Researcher: How does an antibody grip a site where greasy side chains lie among polar groups and exposed backbone, so that covering one risks stranding another? The target is a helix-hairpin-helix motif domain-containing DNA polymerase protein from Mycoplasma sp., possibly just one domain of it.

Target sequence: MSRGFKFRNIDIYRSLEKTFILHEDNESLIIPLMAIDGLGEQVAKNIVVEREKGSFISEKDFIDRTKINKTQLGKLKALDILNFN

Starting antibody Fv: VH: EVQLVESGAEVKKPGASVKVSCKASGYTFTNYAIHWVRQAPGQRLEWMGWIFPDKGATKYSQKFQDRVTITRDTSASTAYMELSSLRSEDTAIYYCARLEFPKDKGVKEPPPGYLQYWGQGTLVTVSS VL: QSALTQPASVSGSPGQSITISCTGTSSDVGRLGSVSWFQQHPGKAPKLMLYDVSKRPSGVSSRFSGSKSGNTASLTISGLQAEDEADYYCSSEPNILEYVFGGGTKLTVL

Predicted starting complex, target first:
């Protein structure tokens, strides 16, 4: 039995840029966006700011609003963390 | 009783690749990150990268990012580190280590995590 | 990748106290709560002795203590014993889940 916090995967609608978030279960930490290799501070900030304006409705919408490049987008897709309404 | 057990020592030629395994037991493998750290003879420890096994998120040291790949097999509770285009200076002991965050207070920025559990190390020798 | 500066060696007699320094920058050691110390005996994996500057994991003797001032962290071992003879490494976390290590300090107990 571990005495430390468990990790939860990056969540495009909850993760902060640089800071872990304590999950409501009080047992888990949600990994920050900038833990993704190659995801820069500006794209991470764009994700956080833009998600507050409304959910991402498509891949094109996500790209346009966040200015994510193809390499960065590929990494997010491989992690299966993109969820479009 | 968290344990990390690494694969056996390897001898490689320059230009080859090596893949070291790290089998975890005593905890839920997908709940914790695994880091890879190496130590060349008489040298400092060098951080190489990490993986979060749940969905395979990784991050690599800038020094190694062109040659290192960290993967996992969740059904085997095993992480892997593969280093390609080996050179003689890659001769080192390769360790896996598991990060732990204490639960006594809220989350800090940066997080105060620490490398608590270590594998026994895998010696990789690169010689012609 | 930056390296942290440690003295190459220190020595002390049984029963004495010794201090090992670890100097970095404001972006690593100078950051709040980001310094750990490891003990390594020959042929063995590193063992965590201190984390978050001064906190001891369960099972680590209270003879091991830590402090930090500015960009320099210190490990102090009191009541020096023969088994304390080992290499000691500091580490810091300059970025999320990234680590840098010091060059190591060989402690000899005379």
């Amino acid at each position: 039995m571990s005495r430390g916090f468990k990790f939860r995967n990056i969540d495009i609608y909850r993760s902060l840029e640089k800071t872990f978030i304590l999950h409501e279960d009080n047992e888990s930490l949600i990994i920050p966006l900038m833990a993704i290799d190659g995801l820069g501070e500006q794209v991470a900030k764009n994700i956080v700011v833009e998600r507050e304006k409304g959910s991402f409705i498509s891949e094109k919408d996500f790209i346009d609003r966040t200015k994510i490049n193809k390499t960065q987008l590929g990494k997010l897709k491989a992690l299966d963390i993109l969820n479009f309404n | 009783e968290v344990q990390l057990v690494e694969s056996g020592a390897e001898v490689k030629k320059p230009g080859a690749s090596v893949k070291v395994s790290c089998k975890a037991s005593g905890y839920t493998f997908t709940n914790y990150a695994i880091h890879w750290v190496r130590q060349a003879p008489g040298q400092r420890l060098e951080w190489m990268g990490w993986i979060f096994p749940d969905k395979g998120a990784t991050k690599y040291s800038q020094k190694f990012q062109d040659r290192v790949t960290i993967t996992r097999d969740t059904s085997a509770s095993t992480a892997y580190m593969e280093l390609s285009s080996l050179r003689s200076e890659d001769t080192a002991i390769y360790y896996c280590a598991r990060l732990e965050f204490p639960k006594d207070k809220g989350v800090k920025e940066p997080p105060p995590g620490y490398l608590q559990y270590w594998g026994q190390g895998t010696l990789v020798t690169v010689s012609s | 990748q930056s390296a942290l500066t440690q003295p190459a060696s220190v020595s002390g007699s049984p029963g004495q106290s010794i201090t090992i320094s670890c100097t970095g920058t404001s972006s690593d050691v100078g950051r709040l709560g980001s310094v750990s110390w490891f003990q390594q005996h020959p042929g063995k994996a590193p063992k965590l002795m201190l984390y978050d500057v001064s906190k001891r994991p369960s099972g680590v003797s209270s003879r091991f203590s830590g402090s930090k001032s500015g960009n320099t962290a210190s490990l102090t071992i009191s009541g020096l014993q023969a088994e304390d003879e080992a290499d000691y490494y500091c580490s810091s976390e300059p970025n999320i889940l990234e680590y840098v290590f010091g060059g190591g300090t060989k402690l000899t107990v005379l």

Modeller: Every structure and outcome here is a computational prediction, not an assay result. Numbering is sequential along each chain. Each round is compared with the parent sequence, the best design so far.

Researcher: Does heavy K59R, in CDR-H2, compromise recognition of the target?

Modeller: No, predicted recognition is about the same, so lysine stays. Both side chains lie against target Asp37 and hydrogen-bond to the target's Met34 backbone. Arginine also bonds to the Ile36 backbone but leaves Ala35. Either long, positive side chain seems to serve.

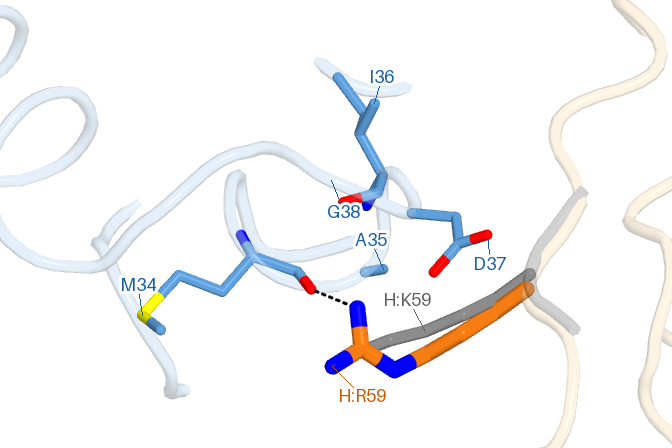
Heavy K59R (old side chain gray, new orange) beside target Met34, Ile36 and Asp37 (blue). Only one of the repeated predictions is pictured each time, with dashes for its possible hydrogen bonds; the text counts only contacts that most of the models share.

Researcher: Does heavy F52W+R98K make a weaker binder?

Modeller: No, a stronger one in the prediction, and it becomes the parent sequence. In CDR-H2, tryptophan keeps phenylalanine's contacts with target Phe7, Asn9 and Ile31, though not Arg8. In CDR-H3, lysine hydrogen-bonds to target Ser2, which arginine only grazes. Heavy Pro110 gains target Ile21, while heavy Lys55 loses its salt bridge to target Asp80. Neither swap can take sole credit.

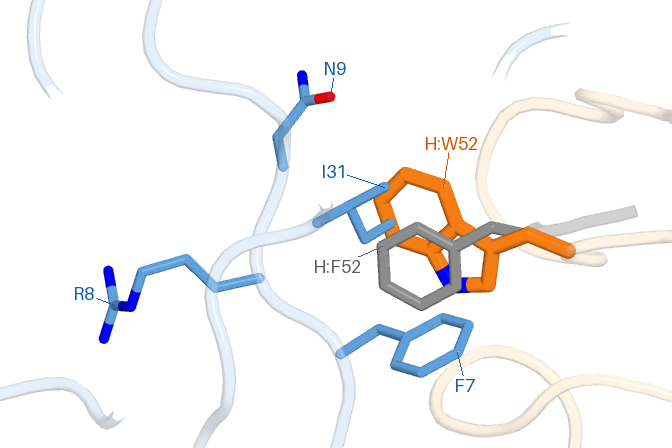
Heavy F52W with target Phe7, Arg8, Asn9 and Ile31.

Researcher: Is heavy T28W+Y32E, in CDR-H1, bad news for binding?

Modeller: Yes, very bad news for predicted binding. No reliable pose emerges. Heavy Thr28 only brushes target Met1, but heavy Tyr32 rests against target Ser2, Phe5 and Lys6 and hydrogen-bonds to the Gly4 backbone. Trading that ring for a charge plausibly costs most, though the bulky tryptophan may contribute.

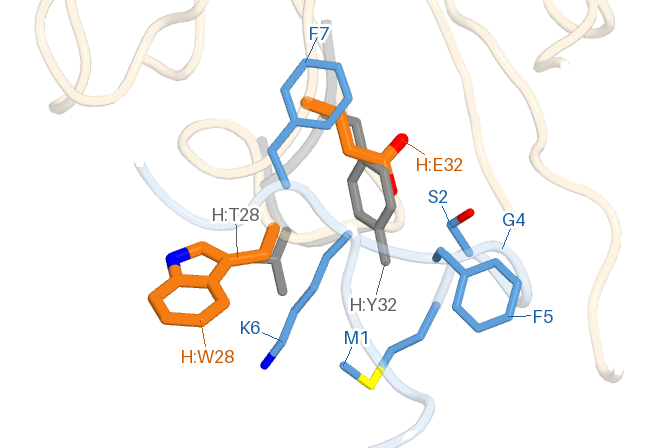
Heavy T28W+Y32E laid onto the parent's pose, near target Met1, Gly4, Phe5 and Lys6.

Researcher: True or false: with heavy N31D+P110I, the antibody no longer binds as well as the parent sequence.

Modeller: True, it is predicted to bind far less well. The pose shifts. In CDR-H1, heavy Asn31 touches target Lys6 and pairs backbones with Phe7; aspartate touches Gly4 instead. In CDR-H3, heavy Pro110 covers target Phe20, Ile21, Leu22 and Leu29. Isoleucine keeps all but Ile21 and adds a backbone bond to Phe20. Either swap could drive the loss.

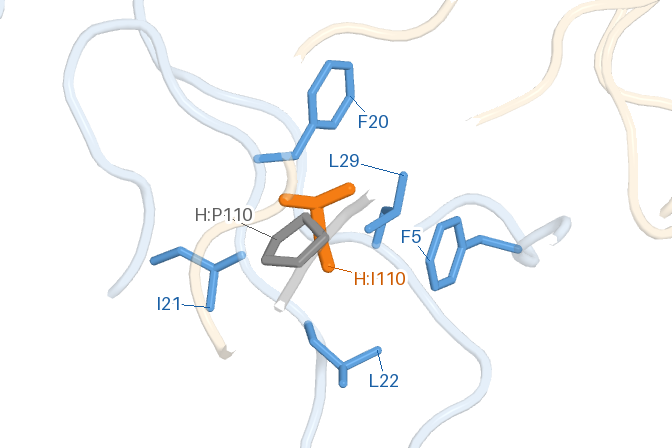
Heavy P110I with target Phe20, Ile21, Leu22 and Leu29.

Researcher: Is heavy P110Q likely to hurt the interaction?

Modeller: Yes, the prediction says it hurts. Glutamine touches target Phe5 and Leu29 but abandons Phe20, Ile21 and Leu22, and neighbouring heavy Pro111 loses target Phe5. Proline probably both covers this greasy patch and holds the loop in shape.

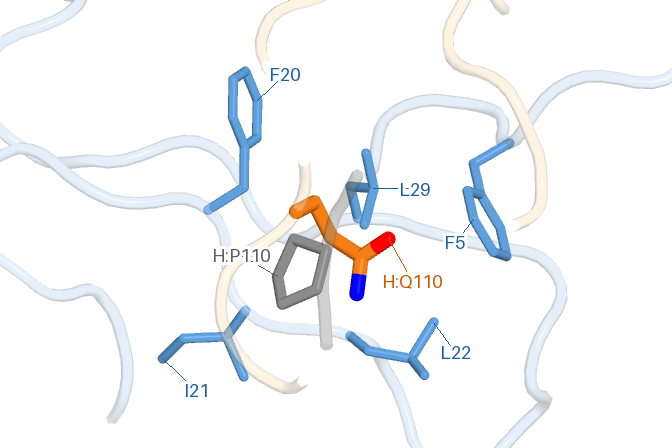
Heavy P110Q with target Phe5, Phe20, Leu22 and Leu29.

Researcher: True or false: heavy Y32W+F101N changes binding very little.

Modeller: False; predicted binding deteriorates sharply. The complex has no dependable pose. In the parent, heavy Phe101 of CDR-H3 nestles among target Phe5, Phe7, Phe20 and Leu29, pairing backbones with Phe5. Small, polar asparagine seems poorly suited there, and tryptophan cannot copy heavy Tyr32's hydroxyl. Their effects cannot be separated.

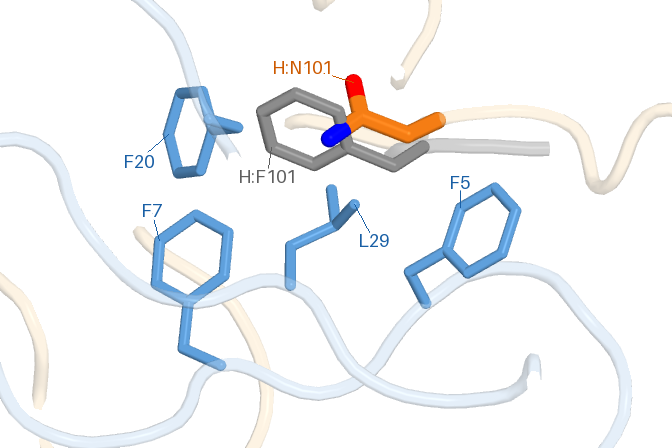
Heavy F101N with target Phe5, Phe7, Phe20 and Leu29.

Researcher: Does heavy P110R compromise recognition?

Modeller: Yes, predicted recognition is compromised. Arginine leaves proline's hydrophobic patch for target Thr19, and heavy Pro111 again loses target Phe5. New contacts, heavy Tyr60 with target Asp37 and light Ile96 with target Met34, apparently fail to compensate.

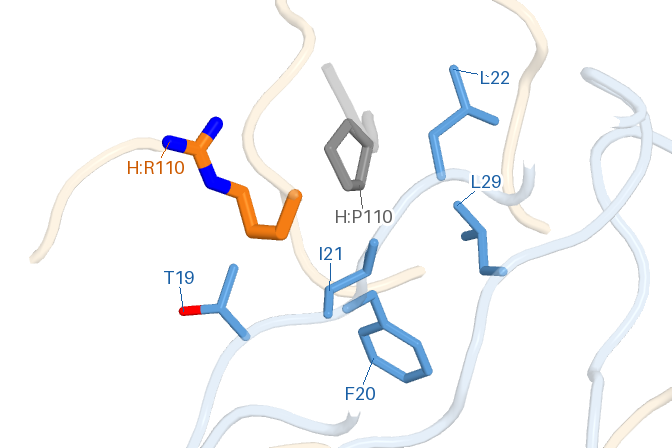
Heavy P110R with target Thr19, Phe20, Leu22 and Leu29.

Researcher: Does heavy W50I+K55L, in CDR-H2, make a weaker binder?

Modeller: Yes, much weaker by prediction. No trustworthy pose remains. In the parent, heavy Trp50 leans on target Ala35, and heavy Lys55 on target Asn9 and Leu79. Losing the broad ring may undermine the loop, and leucine may suit polar Asn9 badly, but neither is tested alone.

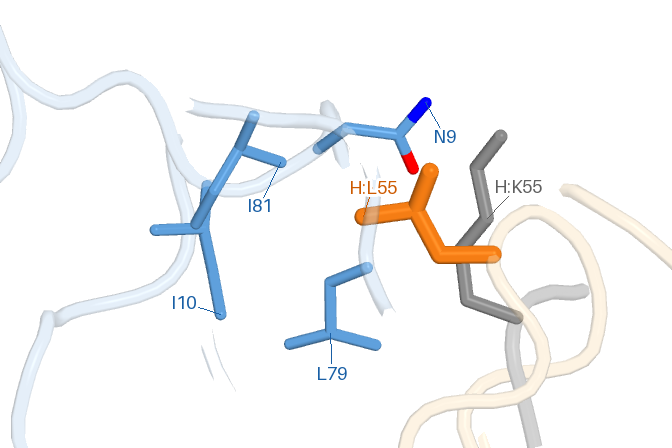
Heavy K55L with target Asn9, Ile10, Leu79 and Ile81.

Researcher: Is heavy T58N, in the same loop, bad news for binding?

Modeller: No, it is predicted to be good news, and it joins the parent sequence. Threonine skims target Ala35 and Asp37, asparagine just Asp37. Target Leu79 passes from heavy Lys55 to heavy Ala57, suggesting the loop resettles, but the contacts don't really explain the gain.

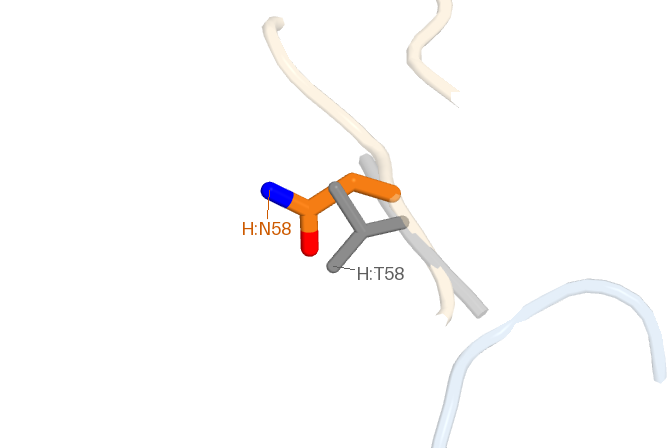
Heavy T58N, with no target residue near enough to draw.

Researcher: True or false: with heavy Y32G+F101N, the antibody no longer binds as well as the parent sequence.

Modeller: True, modelled binding is far poorer. No convincing pose appears. Glycine removes tyrosine's ring and its hydrogen bonds to target Ser2 and Gly4, while asparagine removes the ring amid the target's phenylalanines. Both rounds with F101N fare badly, but both also alter heavy Tyr32, so blame stays uncertain.

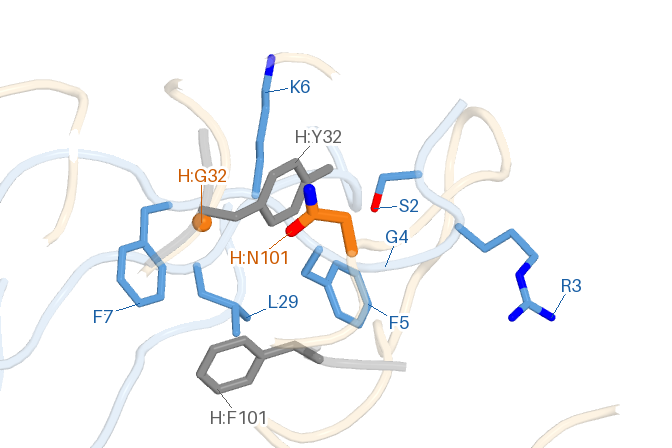
Heavy Y32G+F101N laid onto the parent's pose, near target Ser2, Gly4, Phe5 and Phe7.

Researcher: Is heavy K59H likely to hurt the interaction?

Modeller: Yes, it is expected to hurt badly. Histidine loses lysine's bond to the target's Met34 backbone and hardly reaches Met34, Ala35 or Asp37. Heavy Tyr32 also slips off target Ser2. Since arginine is tolerated and histidine is shorter and mostly neutral, reach and positive charge probably matter here.

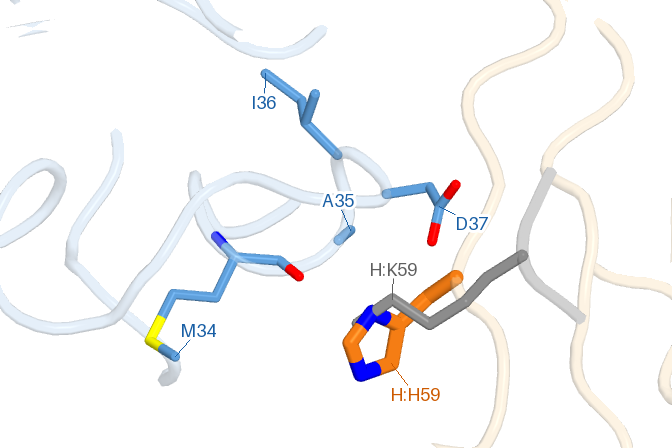
Heavy K59H with target Met34, Ala35 and Asp37.

Researcher: True or false: heavy A57L, in CDR-H2, changes binding very little.

Modeller: False; predicted binding improves greatly, and the parent sequence takes this swap. Alanine touches only target Leu79, whereas leucine also reaches Ile31, Ala35 and Ile36. It appears to fill a hydrophobic hollow that a methyl group leaves largely empty.

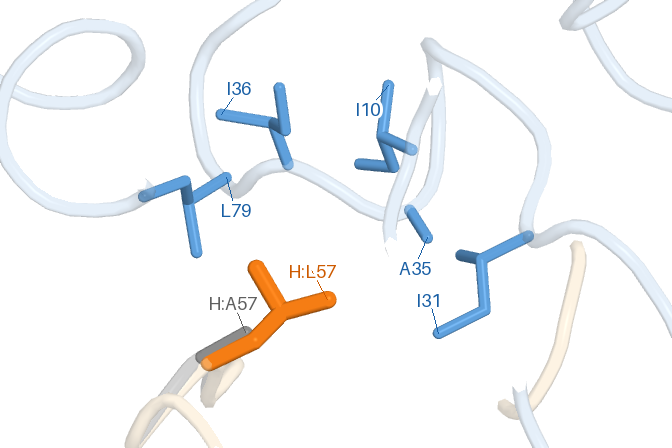
Heavy A57L with target Ile31, Ala35, Ile36 and Leu79.

Researcher: Does heavy Y27S+P110T compromise recognition?

Modeller: Yes, computed recognition suffers. In CDR-H1, serine loses tyrosine's faint contact with target Arg3. Threonine keeps target Phe20 and Leu29 and hydrogen-bonds to the Phe20 backbone, but gives up Ile21 and Leu22. That fits the other proline replacements, though the serine may share responsibility.

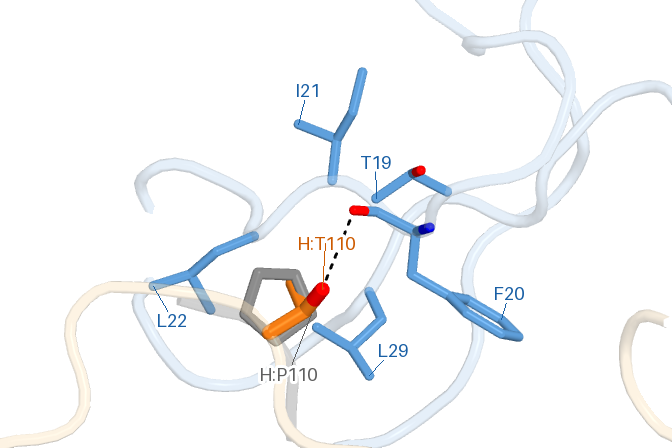
Heavy P110T with target Phe20, Ile21, Leu22 and Leu29.

Researcher: Does heavy V107D, in CDR-H3, make a weaker binder?

Modeller: No, predicted binding is essentially unchanged, and valine stays. Valine touches target Phe5, while aspartate has no lasting target contact. That contact seems dispensable, perhaps because heavy Phe101 and Pro111 also cover this ring.

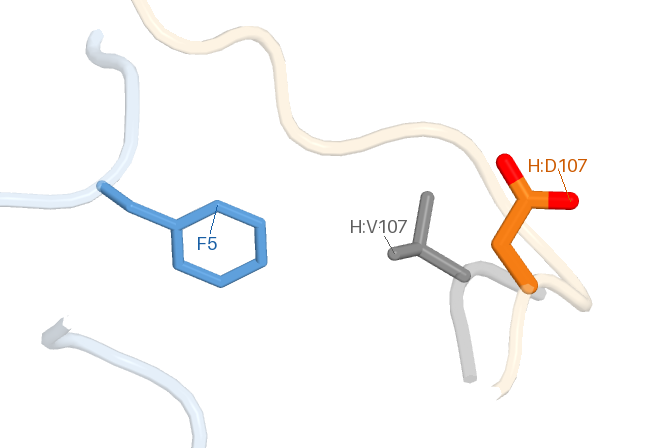
Heavy V107D beside target Phe5.

Researcher: Is heavy W52I bad news for binding?

Modeller: Yes, the prediction makes it bad news. Isoleucine keeps target Phe7 and Ile31 but misses Asn9. Heavy Ala33 loses target Phe7, and heavy Lys59 its bond to target Met34, although heavy Leu99 gains target Phe7. A broad aromatic face probably seats this loop better than a branched chain.

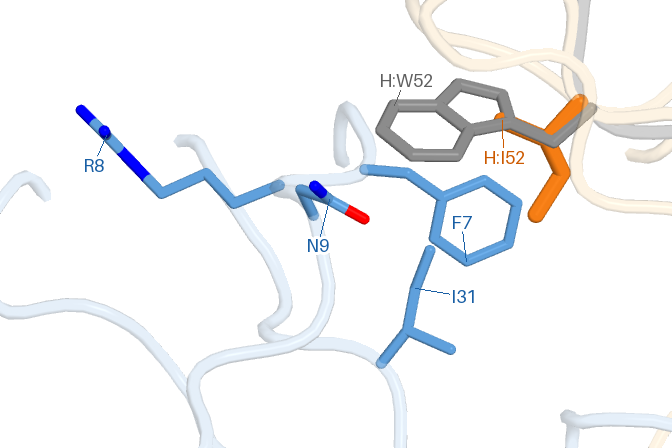
Heavy W52I with target Phe7, Asn9 and Ile31.

Researcher: True or false: with heavy K103N, in CDR-H3, the antibody no longer binds as well as the parent sequence.

Modeller: False; it is predicted to bind about as well, so lysine stays. Both touch target Gly4 and Phe5. Asparagine trades the salt bridge to target Glu27 for a hydrogen bond to the Asn26 backbone, so the charge pair seems replaceable.

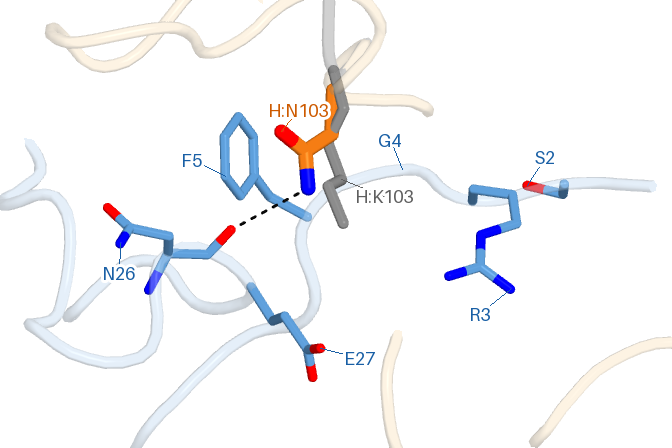
Heavy K103N with target Gly4, Phe5, Asn26 and Glu27.

Researcher: Which design is best overall?

Modeller: The one carrying heavy F52W+A57L+T58N+R98K. It is predicted to bind far better than the start, with a confidently modelled interface.

Final sequence: VH: EVQLVESGAEVKKPGASVKVSCKASGYTFTNYAIHWVRQAPGQRLEWMGWIWPDKGLNKYSQKFQDRVTITRDTSASTAYMELSSLRSEDTAIYYCAKLEFPKDKGVKEPPPGYLQYWGQGTLVTVSS VL: QSALTQPASVSGSPGQSITISCTGTSSDVGRLGSVSWFQQHPGKAPKLMLYDVSKRPSGVSSRFSGSKSGNTASLTISGLQAEDEADYYCSSEPNILEYVFGGGTKLTVL

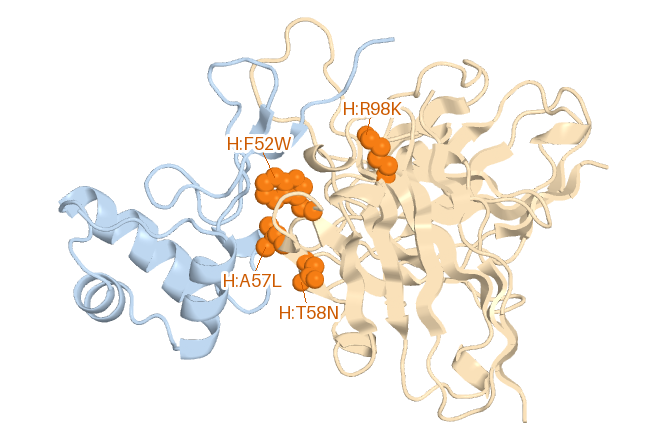
The final complex, target pale blue and antibody pale orange, with changed side chains as orange spheres.

Researcher: What does this target want from a binder?

Modeller: The predictions favor close cover of its hydrophobic patches. Heavy Leu57 fills the hollow around target Ile31, Ala35, Ile36 and Leu79, a large aromatic at heavy 52 spans target Phe7 to Asn9, and heavy Pro110 lies over target Phe20, Leu22 and Leu29. Light Ile96 and Leu97 also touch target Phe20. Heavy 59 needs a long, positive side chain reaching the target's Met34 backbone. Heavy Asn58 helps for unclear reasons, while heavy 103 and 107 tolerate the polar swaps tried.

The predictions also favor keeping heavy Tyr32 and Phe101 around target Phe5, and heavy Asn31, Trp50 and Lys55, though that evidence comes only from paired swaps. They argue against histidine at heavy 59, isoleucine at heavy 52, and long polar or charged replacements for heavy Pro110.